A single histidine stood out in this site on the curli assembly protein CsgC from Pollutimonas. It lay in a loop rich in small and hydrophobic residues, beside strands bearing valines, aromatic rings and a glutamate. The binder was a nanobody, numbered here sequentially along its chain, as is the target. Structures and effects on binding were all computed, with nothing measured.

Target sequence: MVADSNIQVWLETFAKAQPAVVVPYVRSSADTTLRYKVRTVKKSDTGKTVIGQGGVVTVLANVPAALSHMSLSRTPNDECEIDLVLSEAGAADRNYHFKCPD

Starting nanobody: QVQLVESGGGLVQAGDSLTLSCAASGRTSSIFAMGWFRQHPGKEREFVASILAIVGKTYYADSVKGRFTISRDDVKNMVYLQMNSLKPEDTAVYYCAAVRQGVTYPLAEQYQYWGQGTQVTVSS

Backbone model:
């Protein structure tokens, strides 16, 4: 039988934290090891800020893995995006782009 | 460079409650998640519960859901495991663990720091 590996990525926002925090999650239909890079890109009238985090996570089939805490500190006119890259051996990188919540 | 010390273990009767504590010291600001694992005689460590350090999201093994509660106190750098309705099968050495990077919460091998363990014995 051929296993079909599907990867789902989502963000969970914890607005009660001060400042609010975003946690990216990943779930896979099969066991795998993923390298991840998460970048927050903020653009304001004073400039551009890029904050990056990365690591390696062992993912069990259908068990969510939490990747990092990403603080959201912004003004009303800021543009804010989150980029996530997942790398798996023998496969092409997977790129995910999100607008920051709220 | 994180030290973890468990306390609160002991001998109790089935149906009793017990609270375990884990004191974290050292470079605690880098901790992403903490958890509790337990080890029955002759078996591998098994997941009990975990909590994300900043946001406080919790996860539980099915065998303890509804009976055990994990919590933390940021000010004291403490993590607690409240264990209610204890059963003889809860008898084990309980270990506190911590990790500084992304984690699949039930995988013991992903946790980087471990305490020495505290014995919990539940008599029938």
């Amino acid at each position: 039988m051929v296993a079909d590996s599907n990867i789902q990525v989502w963000l969970e926002t914890f607005a009660k934290a001060q400042p609010a925090v975003v946690v990216p999650y990943v779930r896979s239909s099969a066991d795998t090891t993923l390298r991840y890079k998460v970048r927050t890109v903020k653009k304001s009238d004073t400039g551009k800020t890029v904050i990056g985090q990365g690591g390696v996570v062992t993912v069990l089939a259908n068990v969510p893995a939490a990747l990092s805490h990403m603080s959201l500190s912004r003004t009303p006119n800021d543009e804010c995006e989150i980029d996530l890259v997942l790398s798996e051996a023998g496969a092409a990188d997977r790129n995910y782009h999100f607008k920051c919540p709220d | 460079q994180v030290q973890l010390v468990e306390s609160g273990g002991g001998l109790v009767q089935a149906g009793d409650s017990l609270t375990l504590s884990c004191a974290a010291s050292g470079r605690t600001s880098s901790i992403f998640a903490m958890g509790w694992f337990r080890q029955h005689p002759g078996k591998e460590r098994e997941f009990v519960a975990s909590i994300l350090a900043i946001v406080g999201k919790t996860y539980y093994a099915d065998s303890v859901k509804g009976r055990f509660t994990i919590s933390r106190d940021d000010v004291k750098n403490m993590v607690y495991l409240q264990m209610n309705s204890l059963k003889p099968e809860d008898t084990a050495v309980y270990y506190c663990a911590a990790v500084r990077q992304g984690v699949t919460y039930p995988l013991a091998e992903q946790y980087q720091y471990w305490g020495q363990g505290t014995q919990v014995t539940v008599s029938s």

In the starting model, the nanobody's CDR1 lay against target residues A66 to H69, CDR2 reached from H69 across to E12, and CDR3 ran along T58 to A66. Each step was compared with the current lead, initially this design.

Step 1 substituted L to E at position 52 in CDR2, and the predicted effect was strongly negative. Leucine had rested against target A66, whereas the variant had no reliable pose. A carboxylate was probably costly to bury in these largely nonpolar surroundings.

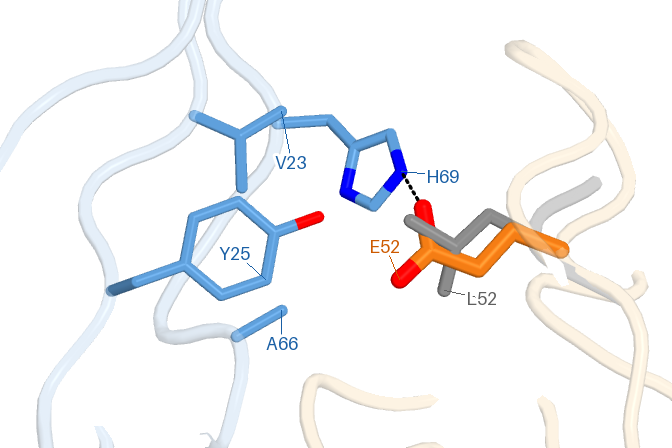
L to E at position 52 near target V23, Y25, A66 and H69, with the old side chain gray, the new one orange and target residues blue. Dashes in these pictures mark polar contacts in a single prediction; the text goes by what most predictions agree on, which may be fewer bonds.

Step 2, K to Y at position 57 in CDR2, had a strongly negative predicted effect. Lysine had lain against target F14 and formed a salt bridge with E12. Tyrosine cannot supply that charge, which may explain why the complex could not be modelled confidently.

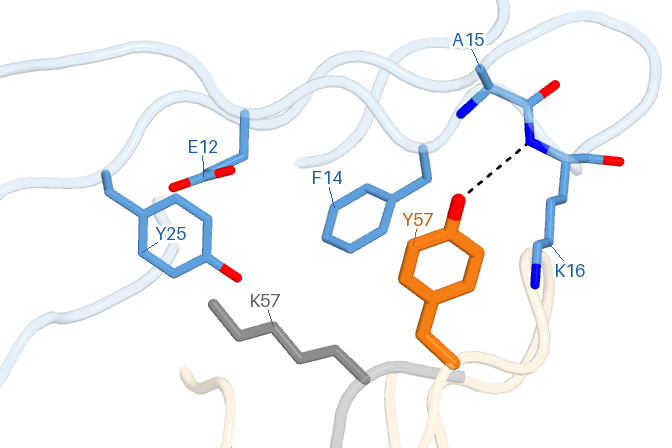
K to Y at position 57, with target E12, F14 and Y25.

For step 3, I to T at position 54 in CDR2, the prediction was negative. Isoleucine had touched target H69, and the smaller, more polar threonine left the pose uncertain. Covering the histidine ring seemed to call for more hydrocarbon.

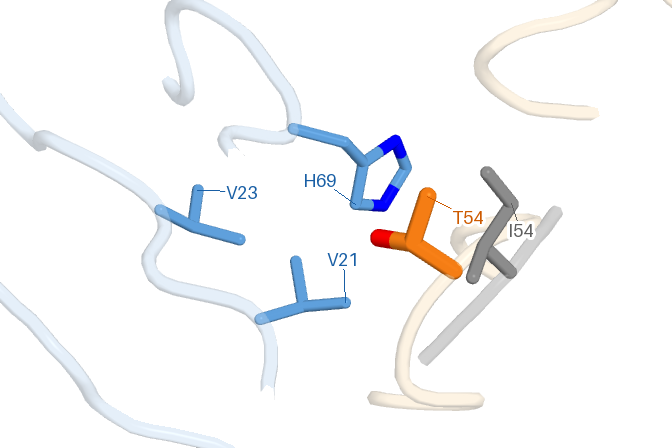
I to T at position 54, overlaid on the earlier pose beside target V21, V23 and H69.

Step 4 combined I to L at position 54 with V to I at position 55, and the predicted effect was strongly negative. I54 had met target H69, while V55 had nestled among F14, V21, V23 and H69. No dependable pose remained. An extra carbon might have crowded that hollow, but neither substitution was isolated.

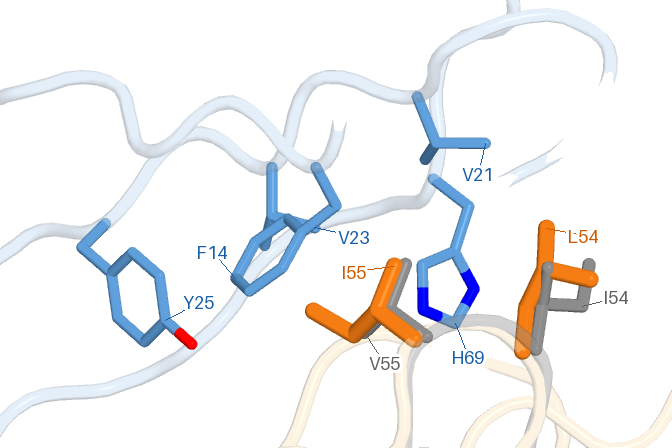
I to L at position 54 and V to I at position 55, near target F14, V21, V23 and H69.

In step 5, Y to F at position 59 in CDR2 was predicted to have a positive effect and became the current lead. Tyrosine had hydrogen-bonded to target Y25, while phenylalanine made no persistent contact at this stage. The bond was evidently dispensable, though the contacts did not explain the gain.

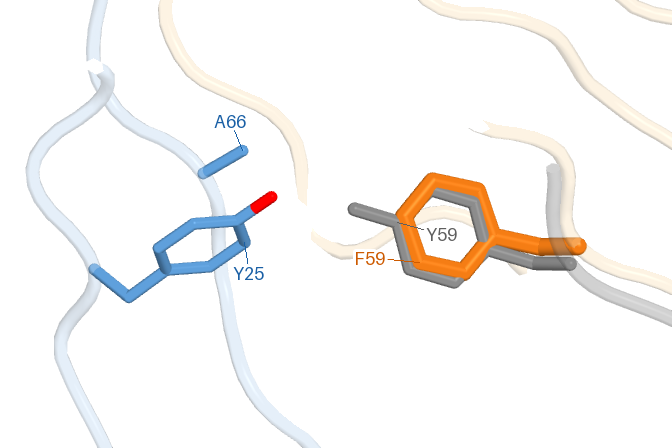
Y to F at position 59, with target Y25 and A66.

A strongly negative prediction followed step 6, Y to S at position 105 in CDR3. The tyrosine had leaned on target V63, and with serine no convincing pose emerged. Losing the ring presumably removed too much nonpolar surface.

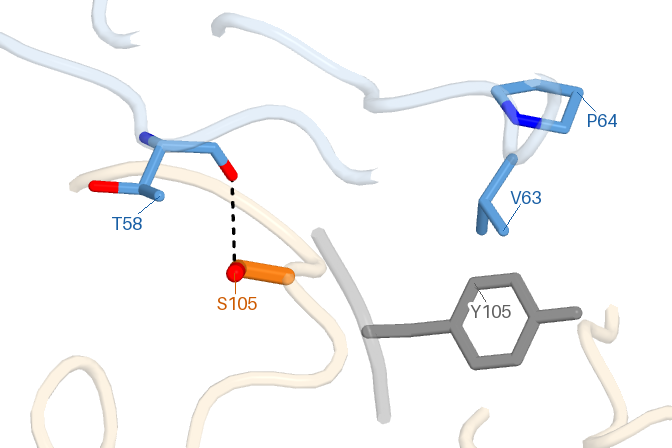
Y to S at position 105, near target T58, V63 and P64.

Step 7 took V to T at position 103 in CDR3, with a negative predicted effect. Both residues made the same backbone-to-backbone hydrogen bond with target A66, so the contacts did not distinguish them. Since their shapes are similar, the added polarity was a plausible cause.

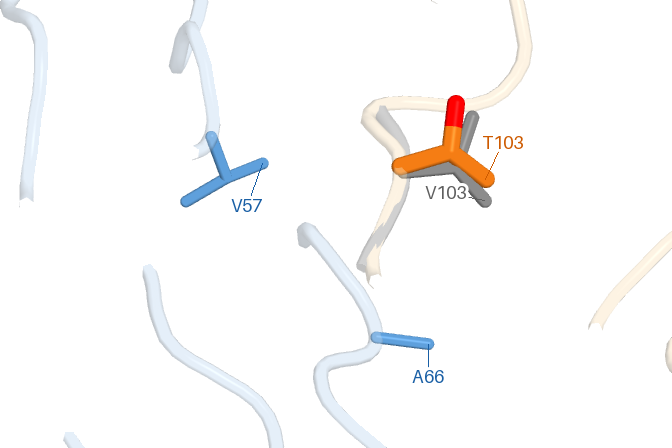
V to T at position 103, between target V57 and A66.

With L to P at position 107 in CDR3, step 8 came out strongly negative in the prediction. Leucine had covered target T58 and L60, but the variant could not be placed reliably. Proline's shorter reach and constrained backbone could both have contributed.

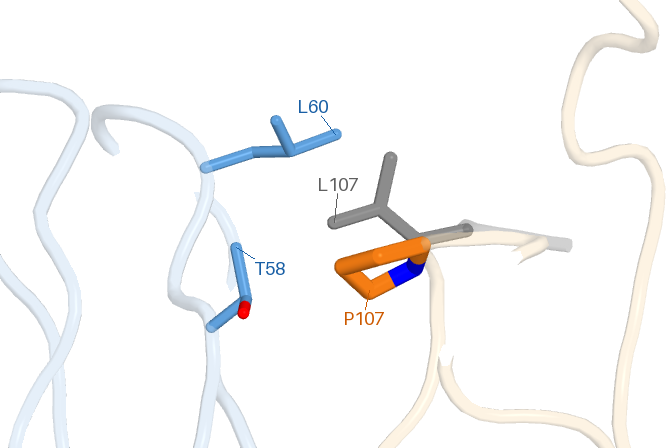
L to P at position 107, with target T58 and L60.

Step 9 substituted K to L at position 57, and the computed effect was strongly negative. Lysine's contacts with target E12 and F14 gave way to an unresolved pose. Both an aromatic and an aliphatic replacement had now fared poorly, suggesting that nonpolar contact could not replace the salt bridge.

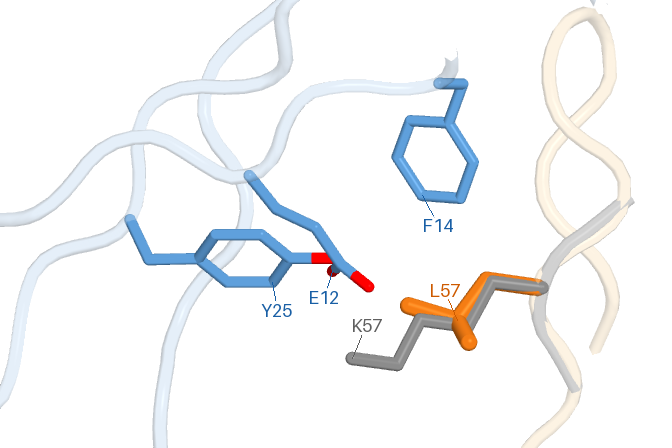
K to L at position 57, overlaid on the earlier pose near target E12, F14 and Y25.

The predicted effect of step 10, Q to L at position 101 in CDR3, was strongly negative. In the current lead, glutamine hydrogen-bonded to the backbone of target V56. Leucine's side chain cannot do so, a likely reason that no trustworthy pose was found.

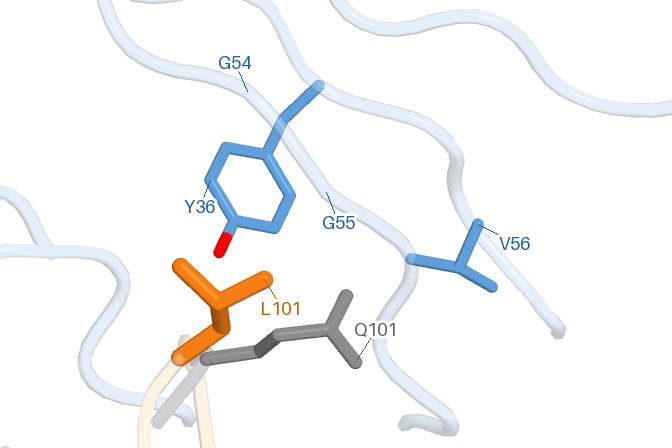
Q to L at position 101, near target Y36, G55 and V56.

Step 11, Y to F at position 105, had a positive predicted effect and was carried forward. The ring exchanged its contact with target V63 for one with A66, while binder L52 lost A66 and binder V55 lost V23. Together with the serine result, this suggested that the ring was useful and settled better without a hydroxyl.

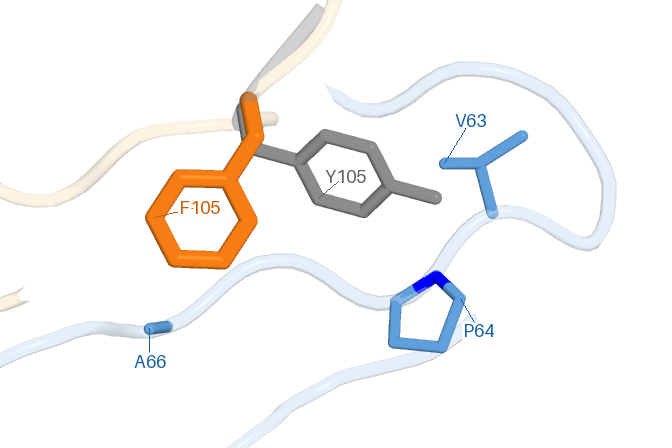
Y to F at position 105, with target V63, P64 and A66.

Step 12 paired I to L at position 54 with T to P at position 58, both in CDR2, and its positive predicted effect made it the current lead. Leucine kept the contact with target H69 and added V21. Binder position 58 had no lasting target contact before or after, though proline might have stiffened the loop. The credit could not be divided, but leucine was tolerated here, which cast suspicion on I55 in step 4.

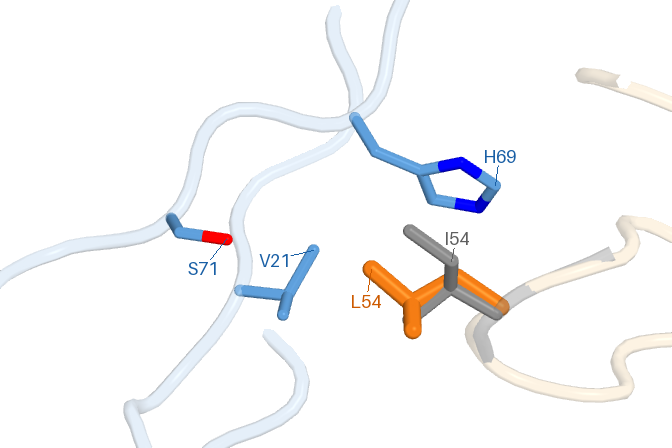
I to L at position 54, with target V21, H69 and S71.

For T to R at position 104 in CDR3, step 13 returned a strongly negative prediction. Threonine had hydrogen-bonded to the backbone of target T58 and touched L60 and V63. The arginine variant lacked a credible pose, probably because a long, charged side chain did not fit this close approach.

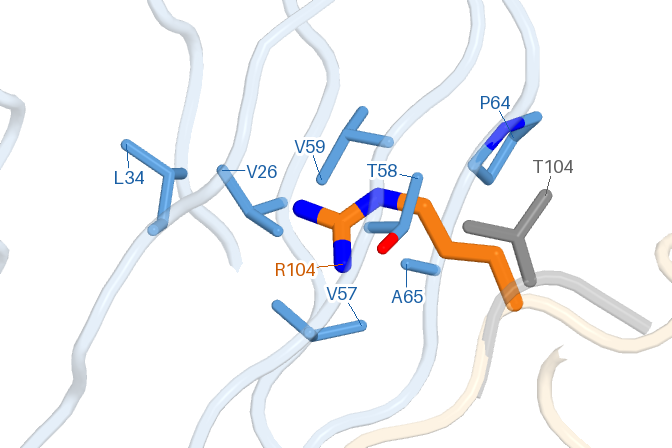
T to R at position 104, overlaid on the earlier pose near target V57, T58, V59 and A65.

In step 14, P to V at position 106 in CDR3 gave a positive predicted effect and was kept. Proline had rested on target V63, whereas valine only grazed L60, and binder T104 also lost V63. The contacts did not account for the improvement, although removing proline may have let the loop relax.

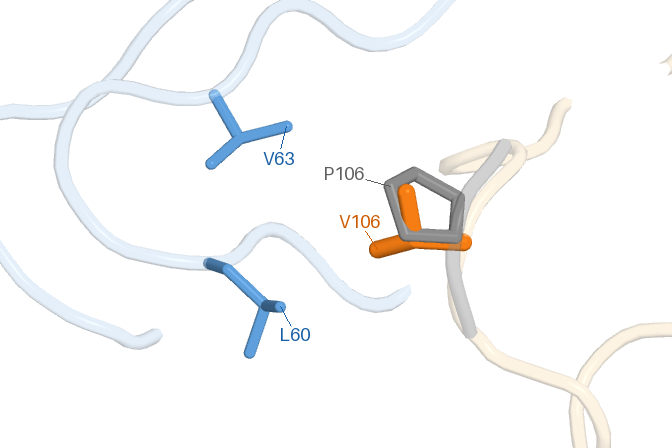
P to V at position 106, with target L60 and V63.

Step 15 substituted L to F at position 52, and the modelled effect was strongly negative. Leucine by now touched target V23, and phenylalanine reached both V23 and A66. However, binder V55 lost H69 and binder F105 lost A66, so the larger ring seemed to gain its contact by displacing others.

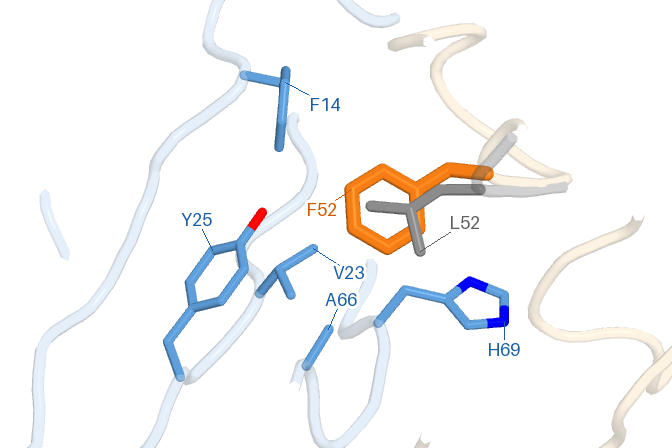
L to F at position 52, near target V23, Y25, A66 and H69.

Step 16 joined F to T at position 32 in CDR1 with G to Y at position 102 in CDR3, for a strongly negative predicted effect. F32 had spanned target A66 to H69, and the backbone of G102 had hydrogen-bonded to target Y36 and the L67 backbone. The pose became uncertain. Losing the ring, crowding the glycine's place, or both could have been responsible.

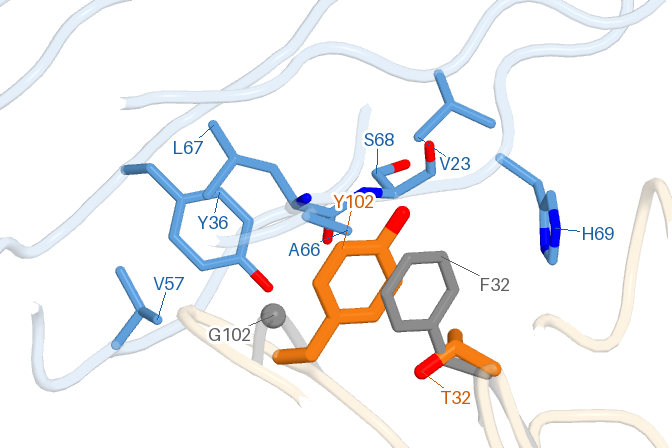
F to T at position 32 and G to Y at position 102, overlaid on the earlier pose near target Y36 and A66 to H69.

The prediction for step 17, Q to P at position 101, was strongly negative. Proline touched target S68 and made a backbone hydrogen bond to Y36, but glutamine's bond to V56 was gone. As with leucine, the missing polar side chain offered a likely explanation.

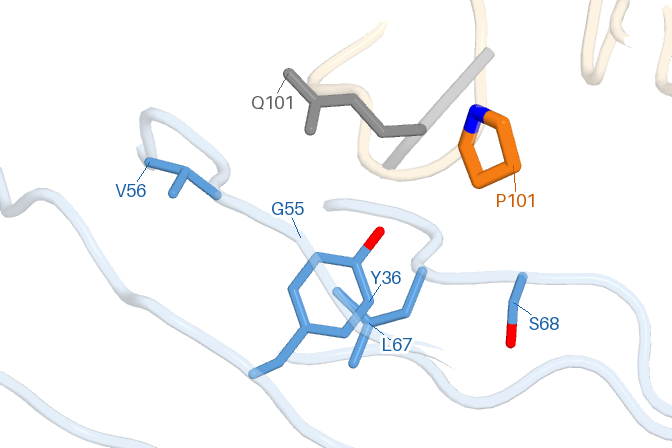
Q to P at position 101, with target Y36, V56 and S68.

Step 18 combined F to I at position 32 with F to L at position 105, and the predicted effect was strongly negative. Of target A66 to H69, I32 retained only S68, while L105 lost A66 and found no stable partner. Binder L52, V55 and Q101 also lost contacts with V23, H69 and V56, respectively. Smaller aliphatic residues apparently could not replace both rings, though their separate costs were unknown.

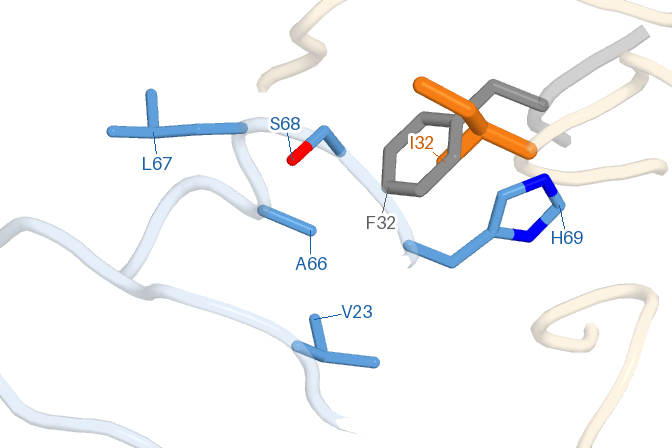
F to I at position 32, near target A66, L67, S68 and H69.

The best design was the lead from step 14, carrying L54, P58, F59, F105 and V106. Its predicted binding was far better than the start's, and its interface was modelled with confidence, with F59 now resting against target Y25.

Final nanobody: QVQLVESGGGLVQAGDSLTLSCAASGRTSSIFAMGWFRQHPGKEREFVASILALVGKPFYADSVKGRFTISRDDVKNMVYLQMNSLKPEDTAVYYCAAVRQGVTFVLAEQYQYWGQGTQVTVSS

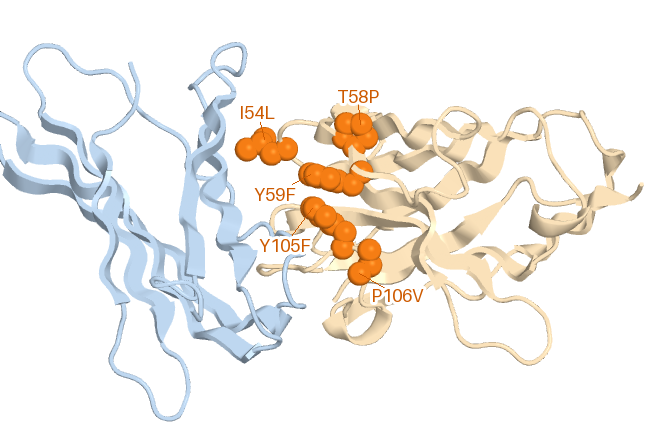
The final complex, with the target pale blue, the binder pale orange and side chains that differ from the start as orange spheres.

Overall, the predictions favored closely fitted nonpolar side chains around a few polar anchors. On the binder, that meant phenylalanines at 32 and 105 against the target's A66 to H69 loop, aliphatic L52, L54 and V55 over target F14, V21, V23 and H69, and L107 over target T58 and L60. The anchors were the positive charge of K57 opposite target E12 and the backbone-binding side chains of Q101 and T104, with G102 and V103 contributing their own backbones. F59 and V106 were also preferred, for less clear reasons. The predictions argued against charge or extra bulk at 52, smaller or more polar residues at 54, 103 and 105, arginine at 104, proline at 101 or 107, and any trade of an anchor for hydrophobic surface.